# Fitting a helical minibinder to an Edaphobacter PEP-CTERM protein

How do you cover a patch of exposed aromatic and aliphatic side chains when the loops around it are full of acids, amides and hydroxyls? Burying the greasy groups pays, but any polar group stripped of its water needs a new partner. That is the problem posed by our target, a PEP-CTERM protein-sorting domain-containing protein from Edaphobacter. Every structure here, and every verdict on binding, is computed rather than measured.

Here is the target: MKLGRFACLLALPAALTLTTLAAHADTFDWSLTGPAASLGGFPGTGSGTLTATQSTGDEWVINSITGTFDDSAITGLVKFEFSDNLLFPNSTFLDTDGLGFETANGTEVNVWSAYAPGSTDITPGNNYSEIVSGSGFGVGTFSLTPVAATPEPSTLVLFGTGLLSAAGVARRRSLRS

And here is the starting minibinder, 74 residues long: NEILKKILEIIKEAFDEVLFILKKLYELAKKEDDEKYKKIARALSKILVELADAYDKVQAILDDDDKDDDDKDK

Modelled complex:
């Protein structure tokens, strides 16, 4: 006995195709903090927010950064050392080229992951390195946390499309009943 | 405890040597605009991260040992 499961299968593929909406920027809290390694912690620390837009897969482009670093205001992103200003929220947060920013007092900072995105051999703890202009190099922690994790537009579209599809099916069935 | 203190000294010396090399590699990568120096420096920064973590873990064991006389008979 084969029941009418074909109608449900058709509705699901249509809903999935609507989940690929335009990319949007997300906001994240970031911090450069401890515990700094006892023998070579970050030359400076800081915290704030950043925005990034998903580019391809797990790779996001950082659009802006704000906050403070050693009590100086961050003025923006910069190419410093080998920074590429890419973000990997679902793995290492940064790649091995990492984030670059400058501050109001003229300091430039590059922070990067010791591990490439997708690595599985990650030692917990101080997995990041920092170079600060005029100060030097150290290791420490870079943390990244979504700040305003609104429901993804695709999730809302998926629920709404599913509801509308179910209503449409129910309307057809009521004509038969 | 003397073995743990010696391990800390060895880790610190290894860290400092690798850090020196890492800084030289960054100078070369910038000067030569050459990705291979950057890849080597990336590998060395991973080693620094692991040495720093090991240092902190051994230090924590040493600190705990000083508090607790390690008489876990009870």
């Amino acid at each position: 006995m084969k029941l009418g499961r074909f109608a449900c299968l058709l509705a699901l593929p249509a809903a999935l195709t609507l989940t690929t909406l335009a990319a949007h920027a997300d906001t994240f809290d970031w911090s450069l903090t401890g515990p700094a390694a006892s023998l070579g912690g970050f030359p400076g620390t800081g915290s704030g927010t950043l925005t990034a837009t998903q580019s391809t897969g797990d790779e996001w482009v950082i659009n802006s950064i704000t906050g403070t670093f050693d009590d100086s205001a961050i003025t923006g992103l910069v190419k410093f050392e080998f920074s590429d200003n890419l973000l990997f929220p679902n793995s290492t947060f940064l790649d091995t080229d990492g984030l670059g920013f400058e501050t109001a007092n003229g300091t430039e900072v590059n922070v990067w992951s010791a591990y490439a995105p997708g690595s599985t051999d990650i030692t917990p703890g101080n997995n990041y390195s920092e170079i600060v202009s005029g100060s030097g190099f150290g290791v420490g922690t870079f943390s990244l946390t979504p700040v305003a994790a609104t429901p993804e537009p695709s999730t809302l579209v998926l629920f709404g499309t599913g509801l509308l599809s179910a209503a449409g099916v129910a309307r057809r069935r009521s004509l038969r009943s | 405890n003397e073995i743990l203190k010696k391990i800390l000294e060895i880790i610190k010396e290894a860290f400092d040597e690798v850090l020196f090399i890492l800084k030289k590699l960054y100078e070369l990568a910038k000067k030569e605009d050459d990705e291979k120096y950057k890849k080597i420096a990336r590998a060395l920064s991973k080693i620094l991260v692991e040495l720093a973590d090991a240092y902190d873990k051994v230090q924590a064991i040493l600190d705990d040992d000083d508090k607790d006389d390690d008489d876990k008979d009870k």

Helix 1 of the binder rests on the target's L39, F137 and F82, while helix 2 runs from F82 across W112 and V139 to S38. We make each mutant from the running best, which at first is this starting design.

## V49R

We begin on helix 2, where the binder's V49 sits against the target's A114, N127 and V139. If we mutate it to arginine, the binder is predicted to bind less strongly. No reliable pose emerges, but a long, charged side chain probably fits poorly where a compact, nonpolar one lay.

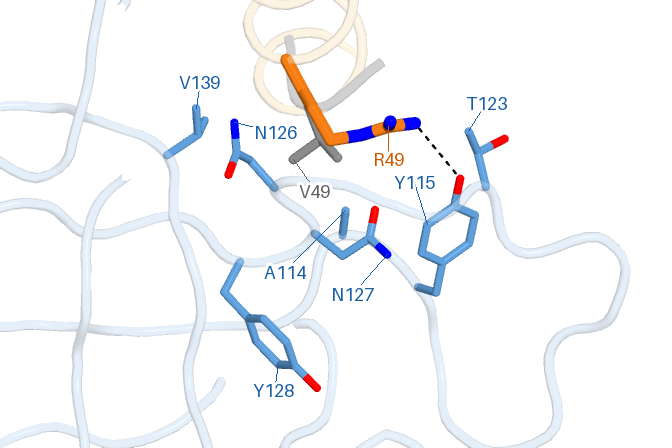
V49R near the target's A114, N127 and V139, with the old side chain gray, the new one orange and target residues blue. Only one of the repeated predictions is pictured each time, with dashes for its possible hydrogen bonds; some don't hold up in repeat predictions, and the text doesn't count them.

## R42S

Earlier on that helix, the binder's R42 leans on the target's T96. R42S is worth a look, because it impairs predicted binding. The mutant cannot be placed with confidence, so we can only infer that serine lacks the reach or chemistry of arginine.

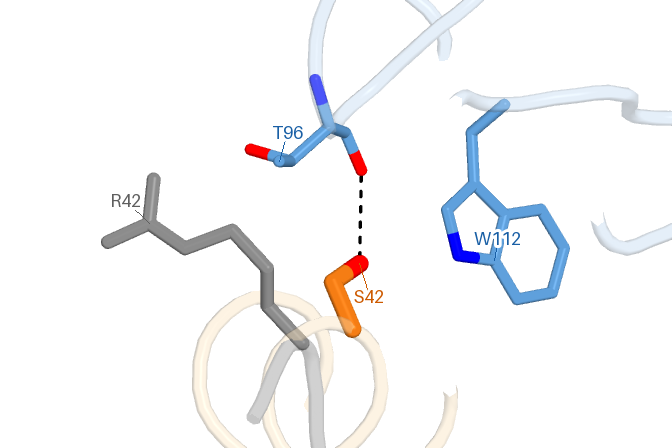
R42S beside the target's T96 and W112.

## I11Y and K12M

On helix 1, the binder's I11 and K12 both graze the target's L39. Following I11Y and K12M, the target is expected to be bound worse than by the running best. With an uncertain pose and simultaneous mutations, we cannot say which is responsible.

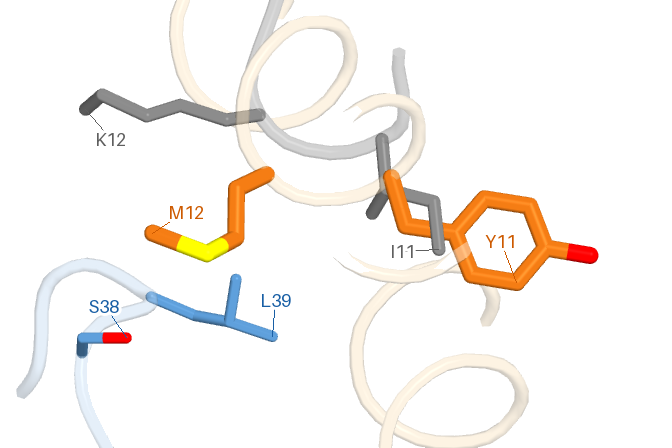
I11Y and K12M near the target's S38 and L39.

## L22Q and R42Y

The binder's L22, on helix 1, covers the target's F137, while R42 meets T96. In the L22Q, R42Y mutant, modelled recognition of the target is poorer than in the running best. There is no dependable pose. An amide may be a poor partner for F137, though losing the arginine could also explain the result.

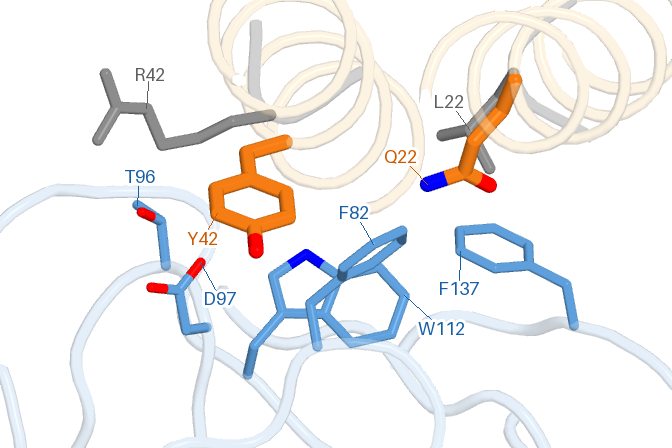
L22Q and R42Y laid onto the earlier design's pose, with the target's F137, T96 and W112.

## D53N

The binder's D53, on helix 2, only brushes T123 and P124 in a target loop. Here D53N raises predicted binding, and by a large margin.

The asparagine lies against the target's G125 and hydrogen-bonds to N127 and the backbone of N126. Elsewhere, the binder's K46 and D56 stop packing against A114 and A37, respectively. Why should so small a change matter? Aspartate only accepts hydrogen bonds and is costly to pull out of water. A neutral amide can donate as well, which likely lets it settle against this loop. We carry D53N forward.

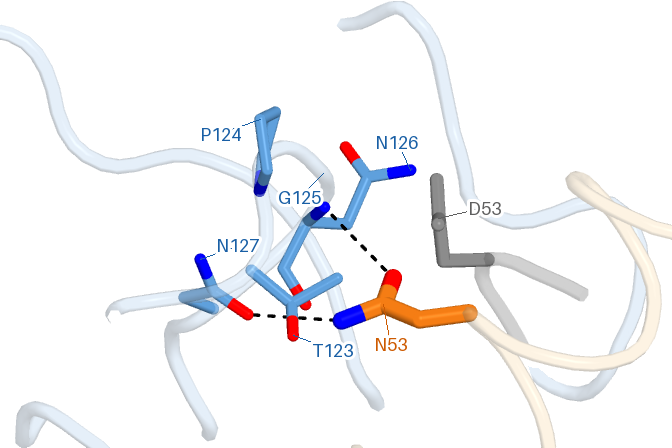
D53N beside the target loop from T123 to N127.

## I11L and R42L

In our new running best, the binder's I11 still skims the target's L39, while R42 now contacts F82 and W112 and hydrogen-bonds to N110. Computationally, the binder carrying I11L and R42L compares very unfavorably with the running best. It has no trustworthy pose. Leucine cannot supply arginine's hydrogen bond, a plausible cause, although this pair does not isolate it.

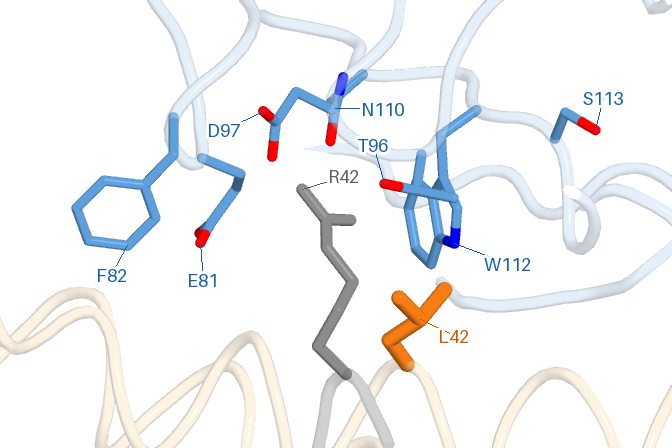
R42L among the target's F82, D97, N110 and W112.

## A52K

The binder's small A52, on helix 2, scarcely reaches the target's A37, L39 and V139. If we put lysine there, the binder is predicted to bind less strongly.

The lysine does meet the target's P35 and L39, and the binder's F15 and L48 gain contact with V139. But K12 leaves the target's L39, F15 leaves G40, and S45 loses its hydrogen bond to W112. Accommodating a charge with no partner may unsettle the surrounding interface.

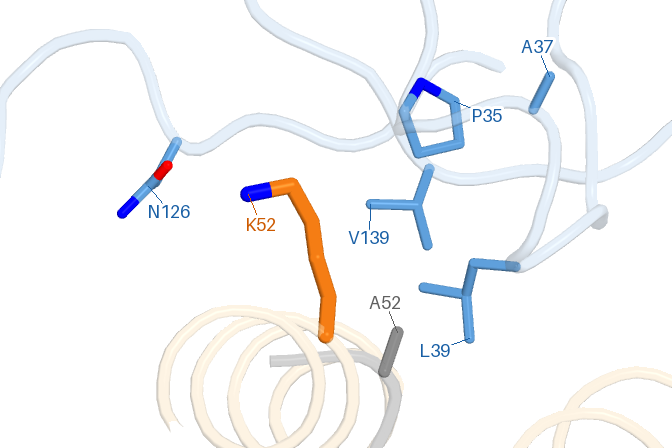
A52K near the target's P35, L39 and V139.

## Y26F and A52H

Now histidine replaces that same lightly engaged alanine, and phenylalanine replaces Y26 on helix 1, which touches the target's E81 and I131 and hydrogen-bonds to E81. This pair deserves a look, because it improves predicted binding.

H52 fits against the target's P35 and V139 and hydrogen-bonds to S38, N126 and the backbone of L39. F26 gives up its hydrogen bond but adds the target's F82 and W112 to its neighbors. The binder's K30 and K38 gain salt bridges to E81 and D97, respectively, and A29 meets F82 as K39 and R42 leave it. A polar ring seems suited to the gap between loops, and a nonpolar ring to the aromatic patch, but we cannot divide the credit. Both mutations go forward.

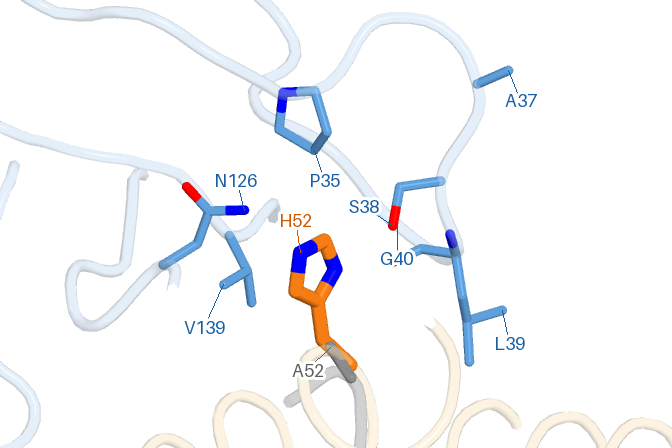
A52H among the target's P35, S38, L39, N126 and V139.

## F15K

On helix 1, the binder's F15 lies over the target's L39 and G40. Following F15K, the target is expected to be bound far worse than by the running best. Lysine hardly reaches L39, and the losses extend to the distant salt bridge between the binder's K30 and the target's E81. The ring may help seat the whole helix.

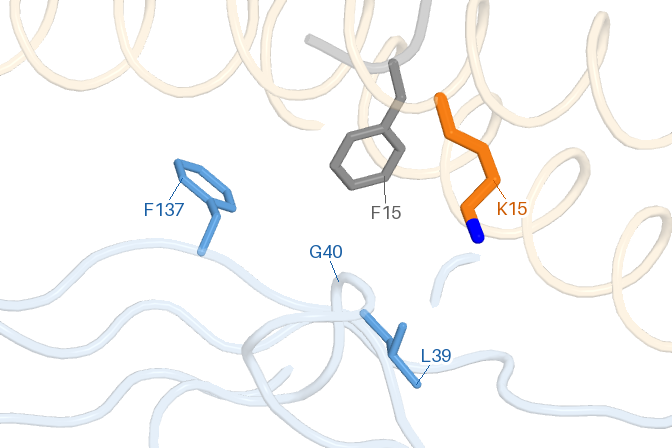
F15K with the target's L39, G40 and F137.

## I11T

We return to the binder's I11 and its glancing contact with the target's L39. In the I11T mutant, modelled recognition about equals that of the running best. Threonine touches L39 just as lightly, suggesting that this position contributes little. We keep isoleucine.

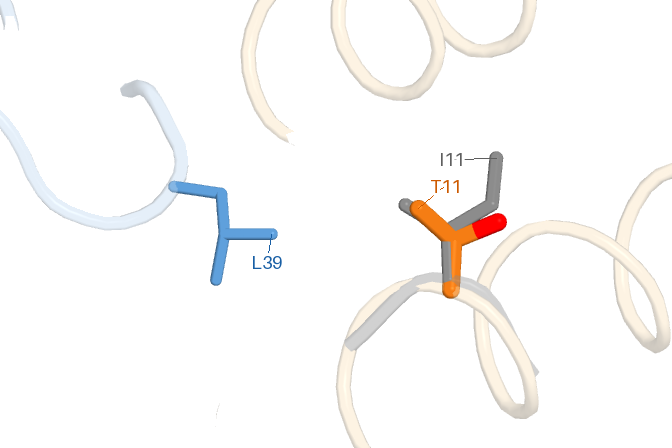
I11T beside the target's L39.

## L22M

Next, methionine replaces the binder's L22, which rests on the target's F137. Here L22M raises predicted binding. Methionine keeps the same partner, and elsewhere the binder's K38 gains packing against the target's D97. Those contacts do not really explain the gain, though a flexible thioether may mold better to the ring. L22M joins the running best.

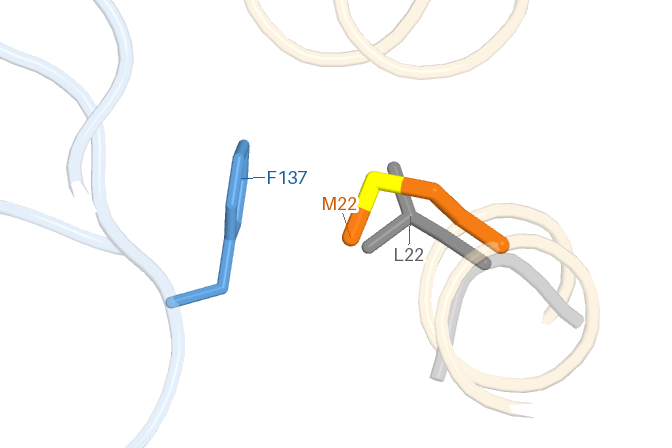
L22M against the target's F137.

## R42Y

By now the binder's R42 forms a salt bridge with the target's D97, hydrogen-bonds to N110 and the backbones of E81, T96 and D97, and lies against T96, D97 and W112. Computationally, the binder carrying R42Y binds unfavorably compared with the running best.

Tyrosine finds the target's F82, T96 and W112 and hydrogen-bonds to the backbone of A114, while the binder's K30 slips off F82. Aromatic packing apparently cannot repay the loss of arginine's polar network.

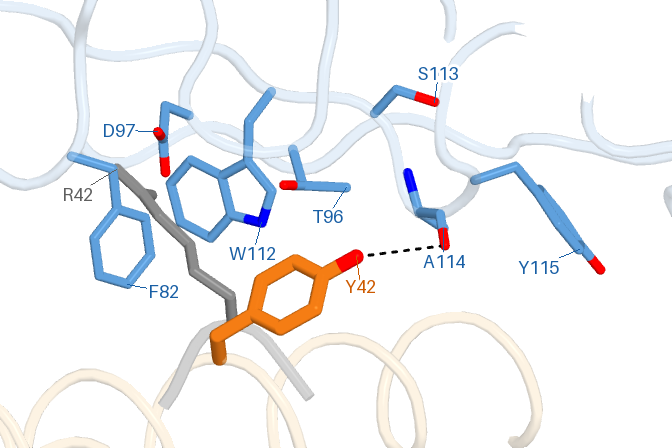
R42Y among the target's F82, T96, D97, W112 and A114.

## K23F and D33G

Neither the binder's K23, on helix 1, nor its loop residue D33 has a lasting contact with the target. If we make K23F and D33G, the binder is predicted to bind about as strongly as before.

F23 reaches the target's I131, G136 and F137, G33 stays unengaged, and H52 loses its hydrogen bond to the target's L39 backbone. Gains and losses may cancel. Neither mutation is kept.

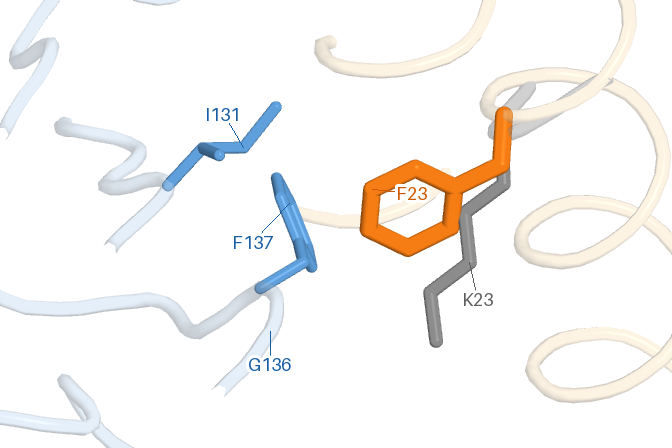
K23F near the target's I131, G136 and F137.

## F15W and K38R

The binder's F15 covers the target's L39 and G40, and K38, on helix 2, touches F82 and pairs with D97. F15W with K38R is worth a look, because it hardly moves predicted binding.

Tryptophan keeps the old contacts and extends to the target's F137 and V139, arginine does what lysine did, and H52 again loses its backbone hydrogen bond. Preserving aromatic character and positive charge seems to be tolerated. The running best stands.

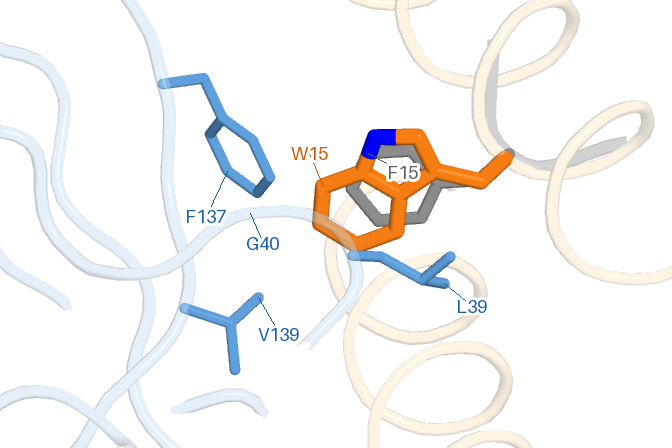
F15W with the target's L39, G40, F137 and V139.

## L48K

From helix 2, the binder's L48 presses on the target's F137. Following L48K, we expect the target to be bound far worse than by the running best. No convincing pose is found. The likely trouble is a charge forced into the nonpolar middle of the interface.

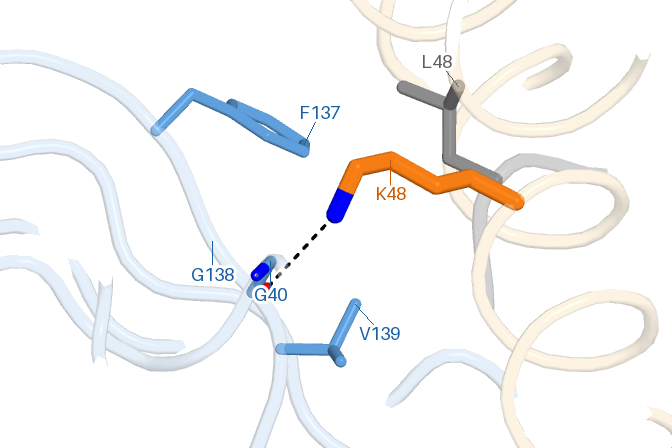
L48K near the target's G40, F137 and V139.

## F15L and N53L

Here leucine replaces both the binder's F15, over the target's L39 and G40, and N53, which touches G125 and hydrogen-bonds to N126 and N127. In this mutant, modelled recognition is far poorer than in the running best. The pose is unresolved. We have removed both an aromatic face and a hydrogen-bonding amide, and either loss could matter.

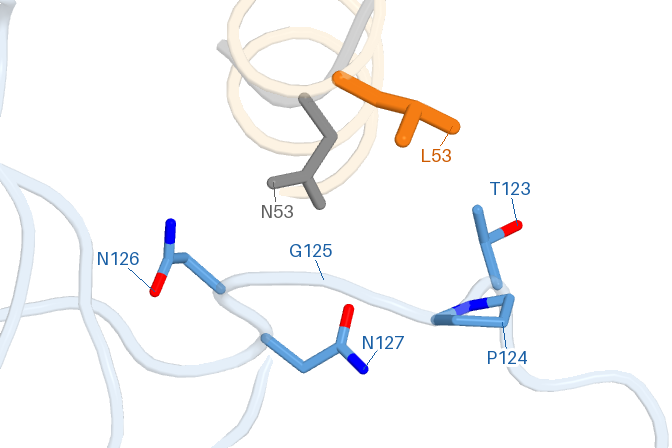
N53L beside the target's G125, N126 and N127.

## F15V

What about changing only the binder's F15, on the target's L39 and G40, to valine? Here F15V sharply lowers predicted binding.

Valine makes no sustained contact. The binder's F26 and A29 leave the target's F82 and K30 loses its salt bridge, although E35 picks up F82 and K38 picks up E81. Being nonpolar is apparently not enough, and position 15 seems to need a ring's reach and breadth.

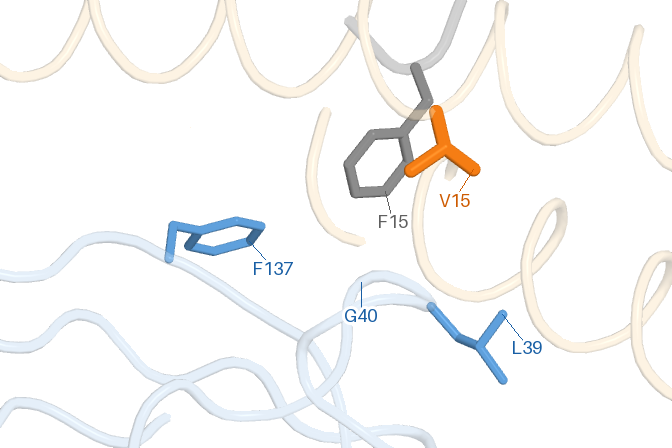
F15V with the target's L39, G40 and F137.

## R42Q and S45Y

The binder's R42 holds its network around the target's D97. A turn away, S45 hydrogen-bonds to the target's W112 and nestles against W112 and F137. Computationally, the binder carrying R42Q and S45Y binds much less favorably than the running best. Its placement is uncertain. Glutamine lacks the charge and tyrosine may be too bulky, but we cannot separate the two.

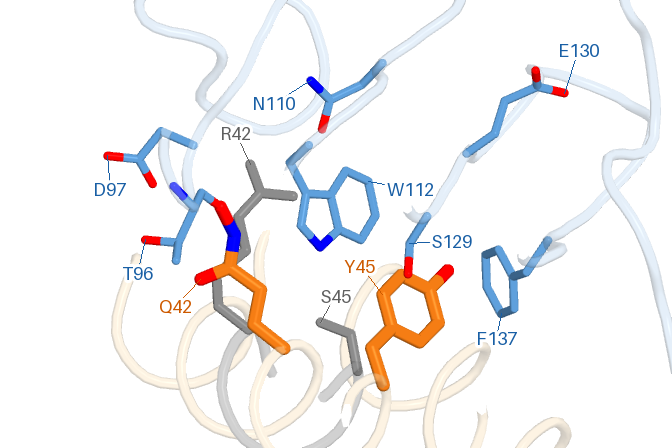
R42Q and S45Y near the target's D97, N110, W112 and F137.

## Y26F, A52H, L22M and D53N together

The overall best design carries these four mutations. It has a confidently modelled interface and is predicted to bind far better than the starting design.

Here is its sequence: NEILKKILEIIKEAFDEVLFIMKKLFELAKKEDDEKYKKIARALSKILVELHNAYDKVQAILDDDDKDDDDKDK

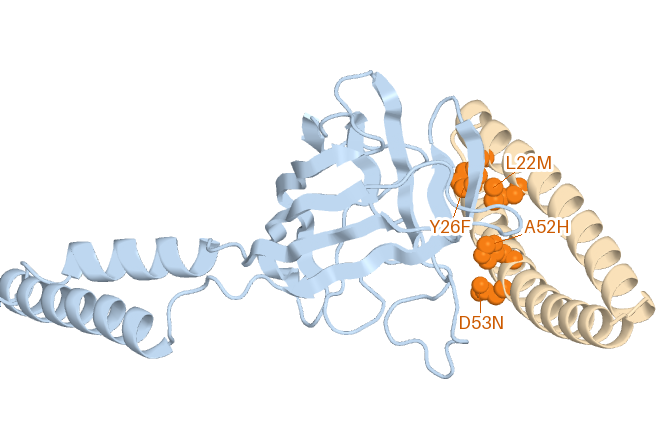
The final complex, with the target pale blue, the binder pale orange and the side chains of L22M, Y26F, A52H and D53N as orange spheres.

So what does this target want? In the middle, the predictions favor nonpolar cover: methionine at binder position 22 and leucine at 48 on the target's F137, with a compact valine at 49. They also favor an aromatic ring at 15, over the target's L39 and G40.

Around the rim, they favor matched polar groups. The clearest are a neutral amide at binder position 53, for the target's N126 and N127, and arginine at 42, for D97, N110 and the nearby backbone. Histidine at 52 and phenylalanine at 26 are favored as a pair, and a small hydroxyl side chain at 45 looks sensible, though it is never tested alone.

The predictions argue against positive charges at 15, 48, 49 and 52, against shrinking 15, and against replacing R42. Extra contacts alone bring no assured gain in computed binding, so aim to give each part of this surface a partner of the chemistry it can use.